# Fitting a nanobody to a GGDEF domain

An oily patch bordered by charged side chains poses an awkward chemical problem: a binder has to cover the hydrocarbon without stranding the charges. Our target, a GGDEF domain-containing protein from Alteromonas, offers such a site where helices meet strands. All structures and binding effects here are computed estimates that still await experimental confirmation.

The target sequence, possibly one domain of the protein: MKKALKSDSTSCVALLDVDNFKKINDRYGHLVGDEVLTTLTRTIQKRIRKSDKLCRYGGEEFLIYFSDTDQQSAKRILDELNASLPRRKLWSGTDQKFSVSFSSGLLDVNGETNLDTIIKACDDLLYKAKREGRARVAAFSF

The starting nanobody: QVQLVESGGGLVQAGGSLRLSCAASGSISSFIITGWYRQAPGKQRELVAAIFRASLTKYADSVKGRFTLSRDNAKNTVYLQMNSLKPEDTAVYYCNVFGSREYWGQGTQVTVSS

This is the structural model for those sequences.
Amino acid sequence: MKKALKSDSTSCVALLDVDNFKKINDRYGHLVGDEVLTTLTRTIQKRIRKSDKLCRYGGEEFLIYFSDTDQQSAKRILDELNASLPRRKLWSGTDQKFSVSFSSGLLDVNGETNLDTIIKACDDLLYKAKREGRARVAAFSF
Amino acid sequence: QVQLVESGGGLVQAGGSLRLSCAASGSISSFIITGWYRQAPGKQRELVAAIFRASLTKYADSVKGRFTLSRDNAKNTVYLQMNSLKPEDTAVYYCNVFGSREYWGQGTQVTVSS
Repeated sequence: MKKALKSDSTSCVALLDVDNFKKINDRYGHLVGDEVLTTLTRTIQKRIRKSDKLCRYGGEEFLIYFSDTDQQSAKRILDELNASLPRRKLWSGTDQKFSVSFSSGLLDVNGETNLDTIIKACDDLLYKAKREGRARVAAFSF
Repeated sequence: QVQLVESGGGLVQAGGSLRLSCAASGSISSFIITGWYRQAPGKQRELVAAIFRASLTKYADSVKGRFTLSRDNAKNTVYLQMNSLKPEDTAVYYCNVFGSREYWGQGTQVTVSS
């Protein structure tokens, strides 16, 4: 049984993108799109620890730093987050229900200090997740 | 259509080296992720090494320090340099590319004798 040592810590980075966000804006308007983003932000913040970091990376993209968390555990958290998003919700200012999901690329940080390189690799994985059907995490399992 | 041509496999004694090559028919700059997998008899196929567009590389723990993945964009080729080979490295090695879709090579046999 090995306890985490200072030199033995692991961390992960995930890049998330709201599935079909342009369609949501086009069909329901930008106010609904903003509510979707706010809901996702709140949902993520409730699930991650204080030591973790969340930032809005773009219009519908989010970057999460999972401190001291291995890739398998981070993937589980992301899958839980996706499952916890509203299904068939009546969004404010609409008369229609719809569901929200996100896709993500997840990568361990192990030894890499260049954040731009990590984010670009996460973007490559995010693209894979979208091409493989969305609403999922793309990560490498060794 | 992307076609992958693998080469460099063969028989080698333990402690030896081999270099696998994967030449692609399409522009390698359009490849999002390129990697090598291997499958030993009776085992599941496993990821050995991968390289991303930003040249970040990741390796399985079992090969770290012994295998080196590199990419030559001018030659549309990805290489796996395998040093200090062990009998446990015996497997069919497959080139894998993810671009607009996923592509696999035919596989090349690597056999490491004791």

Numbering runs sequentially along each chain, without an antibody scheme. Mutations are always in the binder, and each candidate is compared with the parent sequence, the best design up to that point.

## Ser100Asp

Basically, Ser100Asp pushes predicted binding upward, and it joins the parent sequence. This CDR3 position keeps its backbone hydrogen bond to the target's Arg131, while the binder's Phe98 gains contact with the target's Glu132. A negative charge may suit the nearby arginine, but no salt bridge appears, so the contacts leave the gain partly unexplained.

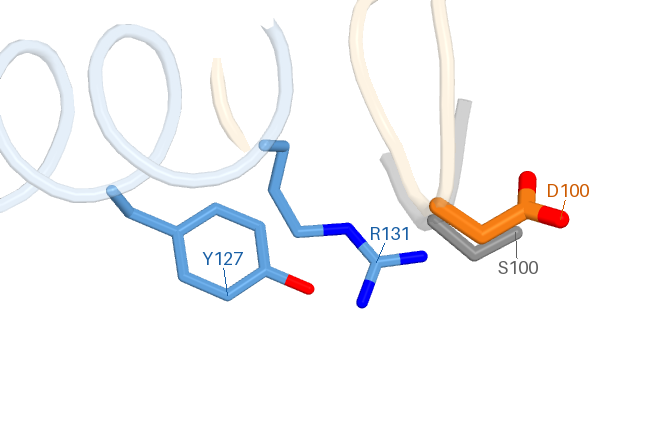
Ser100Asp near Tyr127 and Arg131, with the old side chain gray, the new one orange and target residues blue. Each close-up shows one of several predicted models, with close polar atoms joined by dashes; a bond that most other predictions lack is treated as absent in the text.

## Ile33Val/Arg53Phe

In terms of predicted binding, Ile33Val/Arg53Phe makes the binder far inferior to the parent sequence. Ile33 in CDR1 had rested against the target's Asp124, Leu125 and Phe140, and Arg53 in CDR2 had formed salt bridges with Asp123 and Asp124. The candidate has no reliable bound arrangement. An oily ring beside those acids is a plausible cause, though the shorter valine could contribute.

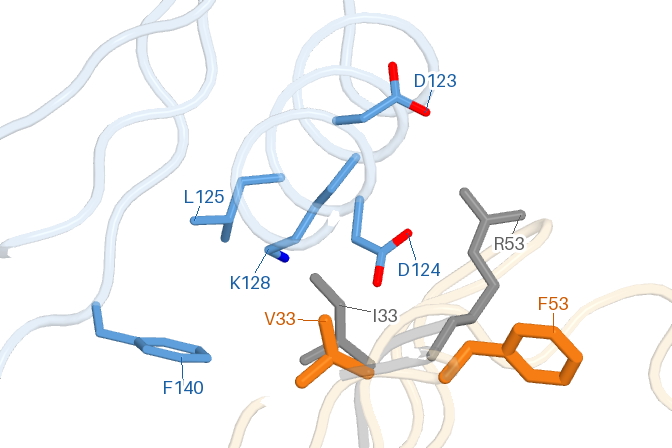
Ile33Val/Arg53Phe laid onto the earlier pose, near the target's Asp123, Asp124, Leu125 and Phe140.

## Tyr59Phe/Asp100Ile

Our model estimates that Tyr59Phe/Asp100Ile diminishes binding. Position 59 only grazes the target's Phe142 either way, and Ile100 retains the backbone bond to Arg131. The binder's Leu56 even gains contact with Ala121, so the contacts do not explain the decline.

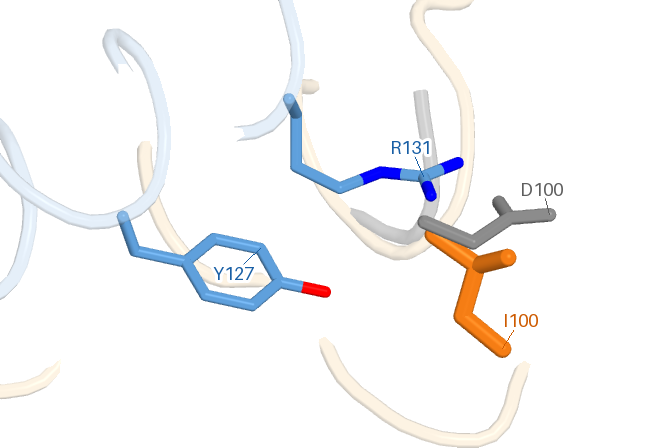
Asp100Ile beside the target's Tyr127 and Arg131.

## Ile32His/Lys58Arg

Compared with the parent sequence, the binder carrying Ile32His/Lys58Arg shows a predicted gain in affinity, and both mutations carry forward. His32 preserves contact with the target's Asp124 and Tyr127 and adds a hydrogen bond to Asp124.

Arg58 keeps lysine's salt bridge and backbone bond to the target's Asp108. It also bonds to the Val109 backbone and reaches Asn110 and Phe140, while leaving Leu107. Arginine's broad, donor-rich tip seems suited to this exposed backbone, but either mutation could supply the gain.

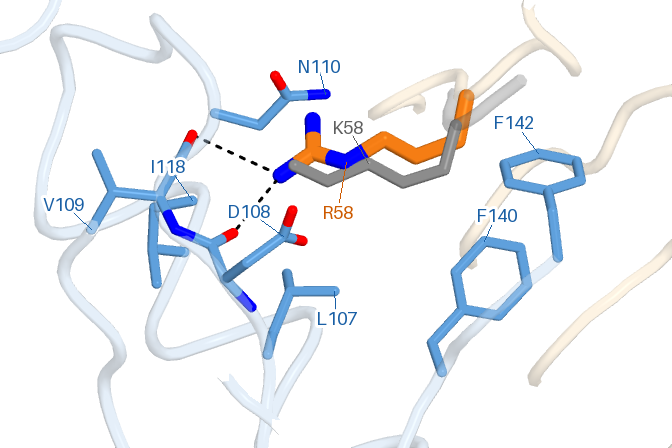
Lys58Arg near the target's Asp108, Val109, Asn110, Phe140 and Phe142.

## Arg53Phe/Leu56Ser

Adding Arg53Phe/Leu56Ser should make binding much weaker. In the parent sequence, Arg53 makes a backbone hydrogen bond to the target's Asp124, and Leu56 leans on Thr117. Again no dependable pose emerges. Suspicion falls on Phe53, which both such candidates share, although it never appears alone.

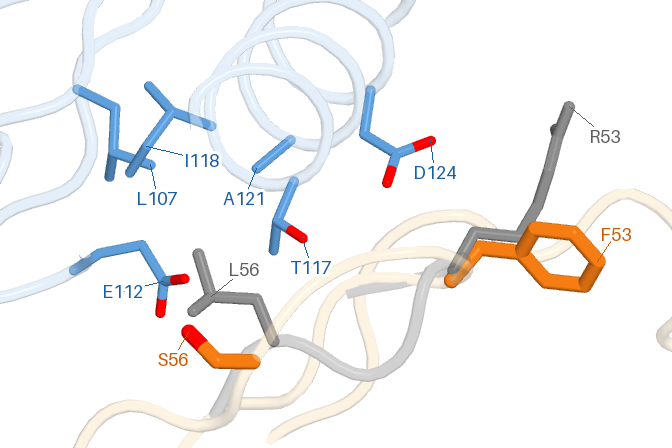
Arg53Phe/Leu56Ser laid onto the earlier pose, near the target's Thr117, Ala121 and Asp124.

## Ile33Pro/Phe52Tyr

Basically, Ile33Pro/Phe52Tyr pushes predicted binding sharply downward. Phe52 had covered the target's Ala121, Asp124, Leu125 and Phe140. Tyrosine trades Asp124 for Leu107, and Pro33 trades Leu125 for Asp124 and Phe140. The hydroxyl may sit poorly on this oily patch, and proline may distort CDR1. The binder's Glu102 also approaches the like-charged Glu132 of the target.

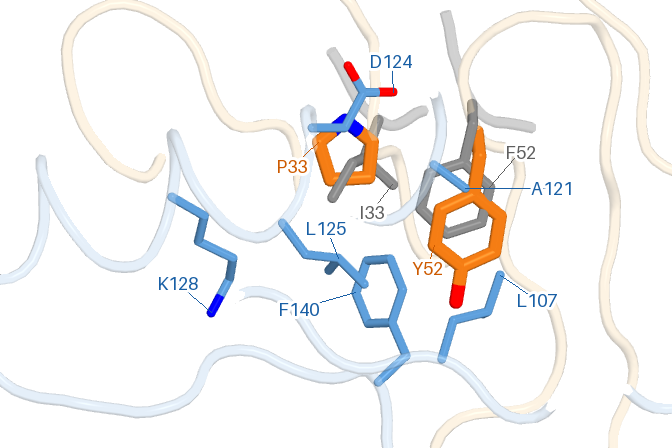
Ile33Pro/Phe52Tyr around the target's Leu107, Asp124, Leu125 and Phe140.

## Phe52Ile/Arg53Leu/Phe98Leu

For predicted binding, Phe52Ile/Arg53Leu/Phe98Leu leaves the binder far inferior to the parent sequence. Ile52 no longer reaches the target's Leu125, and Leu98 loses Arg131. Leu53 touches Lys120 and Ala121 but lacks the backbone bond to Asp124. Smaller side chains probably cover less than the rings did, though the blame cannot be divided.

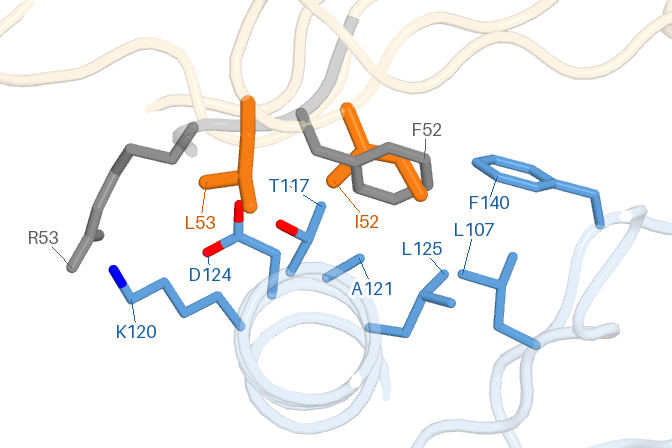
Phe52Ile and Arg53Leu near the target's Lys120, Ala121, Asp124 and Leu125.

## Phe52Tyr/Leu56Met/Tyr59Arg

Our model estimates that Phe52Tyr/Leu56Met/Tyr59Arg reduces binding. Tyr52 keeps phenylalanine's partners and adds the target's Leu107, while Met56 extends from Thr117 to Leu107 and Ala121. Arg59 stays peripheral, and the binder's Arg58 loses Phe140. Broader contact does not help here, perhaps because of the tyrosine hydroxyl.

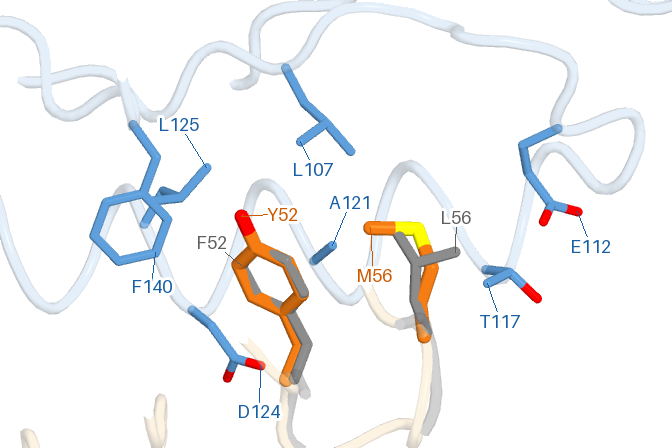
Phe52Tyr and Leu56Met near the target's Leu107, Thr117, Ala121 and Phe140.

## Phe31Lys/Arg53Ser/Ala54Gly

Relative to the parent sequence, Phe31Lys/Arg53Ser/Ala54Gly brings a predicted gain in affinity, and all three mutations are kept. Phe31 had no stable partner, whereas Lys31 forms a salt bridge with the target's Asp123 and lies against Tyr127. Ser53 retains the backbone bond to Asp124 and adds a side-chain bond. Gly54 largely withdraws from Lys120.

Nearby, the binder's Ser29 meets Tyr127, and His32 swaps its side-chain contacts for a backbone bond to Asp124. Better pairing with the acidic helix face probably explains the combined gain.

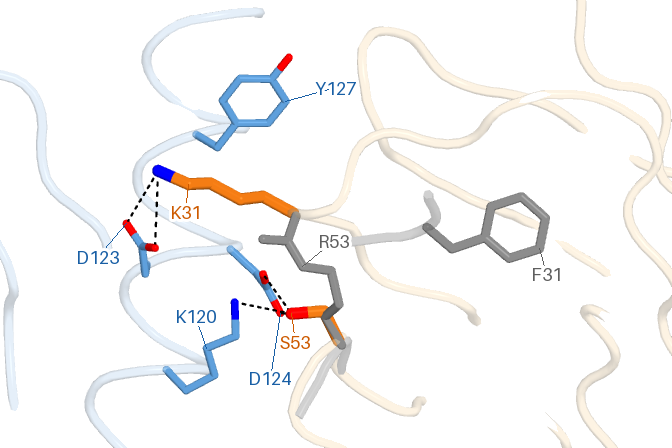
Phe31Lys and Arg53Ser beside the target's Lys120, Asp123, Asp124 and Tyr127.

## Ser53Pro/Tyr59Lys

Adding Ser53Pro/Tyr59Lys should weaken binding greatly. Proline has neither a backbone NH nor a hydroxyl, so it touches the target's Asp124 without serine's hydrogen bonds. The binder's Lys31 also loses its salt bridge to Asp123. Position 59 remains at the fringe, making proline the likelier cause.

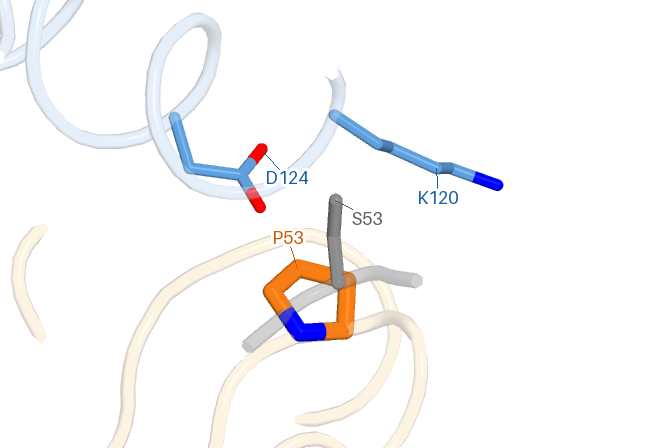
Ser53Pro beside the target's Lys120 and Asp124.

## Leu56Tyr/Arg58Val/Asp100Leu

Basically, Leu56Tyr/Arg58Val/Asp100Leu moves predicted binding downward. Tyr56 spreads beyond the target's Thr117 to Leu107, Glu112, Ile118 and Ala121, and Leu100 adds contact with Arg131. Val58, however, retains only Phe142. The extra packing apparently cannot replace arginine's salt bridge and hydrogen bonds around Asp108.

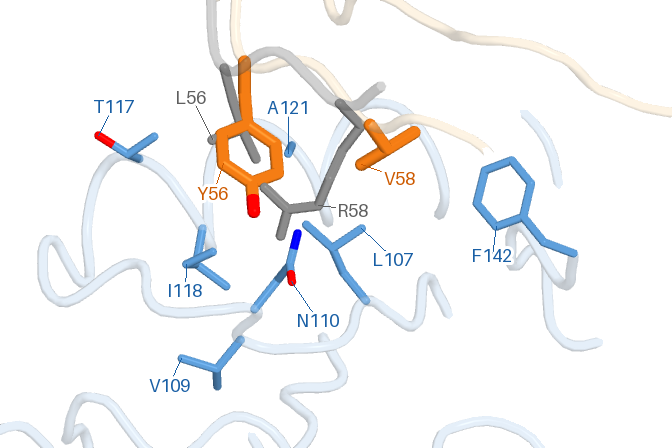
Leu56Tyr and Arg58Val near the target's Leu107, Val109, Thr117 and Phe142.

## His32Arg/Asp100Trp

In terms of predicted binding, His32Arg/Asp100Trp is about level with the parent sequence, which stays unchanged. Arg32 only brushes the target's Asp124, and Trp100 only brushes Arg131, each losing a backbone bond. The binder's Phe98 shifts from Arg131 and Glu132 to Phe140. Those bonds may be dispensable, or the new packing may compensate.

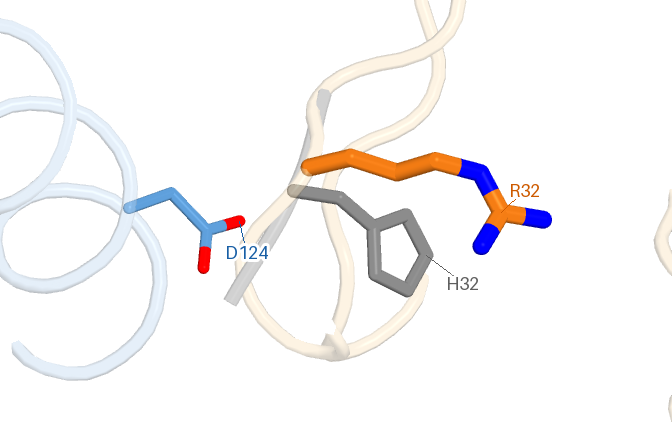
His32Arg beside the target's Asp124.

## Ile33Ser/Gly54Trp/Phe98Arg

Our model estimates that Ile33Ser/Gly54Trp/Phe98Arg greatly diminishes binding. Ser33 gives up isoleucine's hold on the target's Asp124 and Leu125, and Trp54 finds no lasting partner. Arg98 loses Arg131 and Glu132 and puts a positive charge beside Lys128. Lost hydrophobic cover and repulsion probably both contribute.

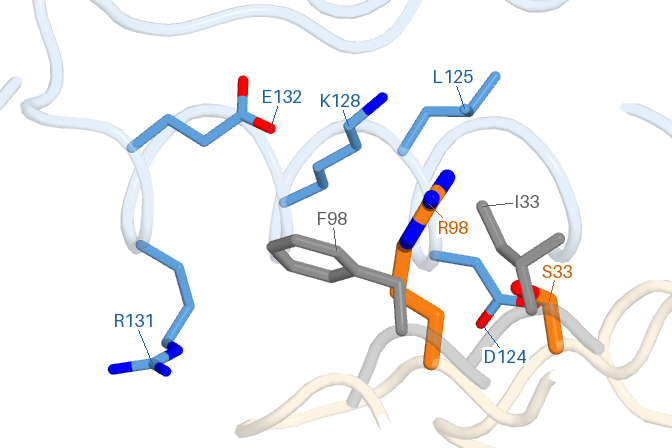
Ile33Ser and Phe98Arg near the target's Asp124, Leu125, Lys128 and Arg131.

## Gly99Ala

Compared with the parent sequence, the binder carrying Gly99Ala shows essentially no change in predicted affinity, and it is not kept. Both residues merely skim the target's Tyr127 and Arg131, so the added methyl seems to have little to do.

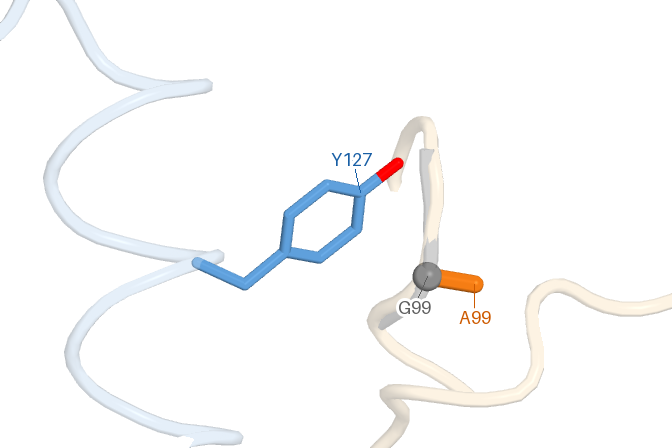
Gly99Ala near the target's Tyr127.

## Ser53Thr

Adding Ser53Thr should make binding about the same, so serine stays. Threonine preserves the backbone and side-chain bonds to the target's Asp124 and fits against it, while the binder's His32 loses its backbone bond there. Either small hydroxyl residue appears to serve.

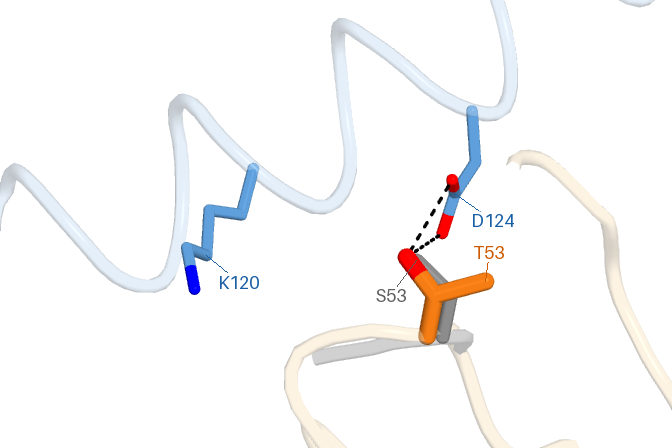
Ser53Thr beside the target's Lys120 and Asp124.

## Ser29Arg/Asp100Leu

Basically, Ser29Arg/Asp100Leu leaves predicted binding about where it was, and neither mutation is adopted. Arg29 hydrogen-bonds to the target's Tyr127, which serine simply touched. Leu100 loses Arg131, but the binder's His32 bonds to that residue in place of Asp124. These exchanges may roughly cancel.

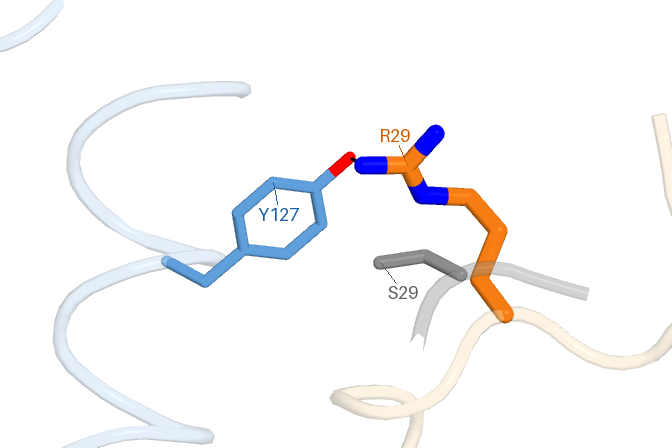
Ser29Arg beside the target's Tyr127.

## The final design

The best design carries Phe31Lys/Ile32His/Arg53Ser/Ala54Gly/Lys58Arg/Ser100Asp. It is predicted to bind far better than the starting nanobody, with a confidently modelled interface.

Its sequence: QVQLVESGGGLVQAGGSLRLSCAASGSISSKHITGWYRQAPGKQRELVAAIFSGSLTRYADSVKGRFTLSRDNAKNTVYLQMNSLKPEDTAVYYCNVFGDREYWGQGTQVTVSS

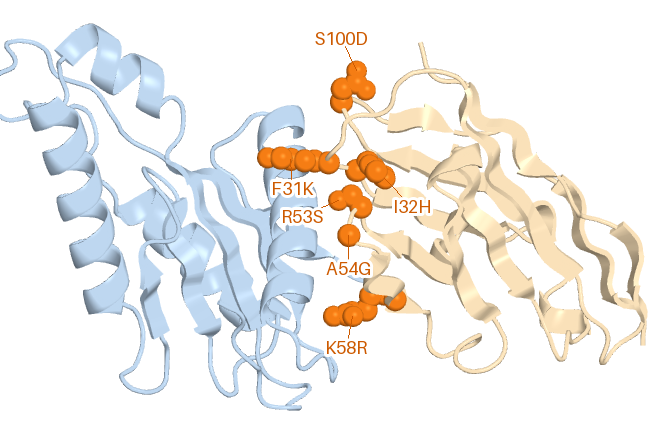
The final complex, with the target pale blue, the binder pale orange and side chains that differ from the start as orange spheres.

## What this target wants

The predictions favor a hydrophobic center with well-matched polar edges, although most mutations are tested only in groups. The binder's Phe52 and Ile33 cover the patch around the target's Leu125, while framework residues Leu47 and Ala60 and CDR2's Ala50 meet the Phe140 and Phe142 region. Phe98 lies against the target's Lys128, Arg131 and Glu132.

At the edges, the predictions favor serine or threonine at binder position 53 for the target's Asp124, lysine at 31 for Asp123, and arginine at 58 for Asp108 and the adjoining backbone. Aspartate at 100 improves on serine, but that position, like 29, 32 and 99, can change in some combinations at little predicted cost.

The predictions disfavor candidates with an oily residue or proline at 53, a replacement for Phe52 or Ile33, valine at 58, or a positive charge at 98. Extra contact alone does not ensure better predicted binding, especially when it comes at the expense of a salt bridge and its neighboring hydrogen bonds.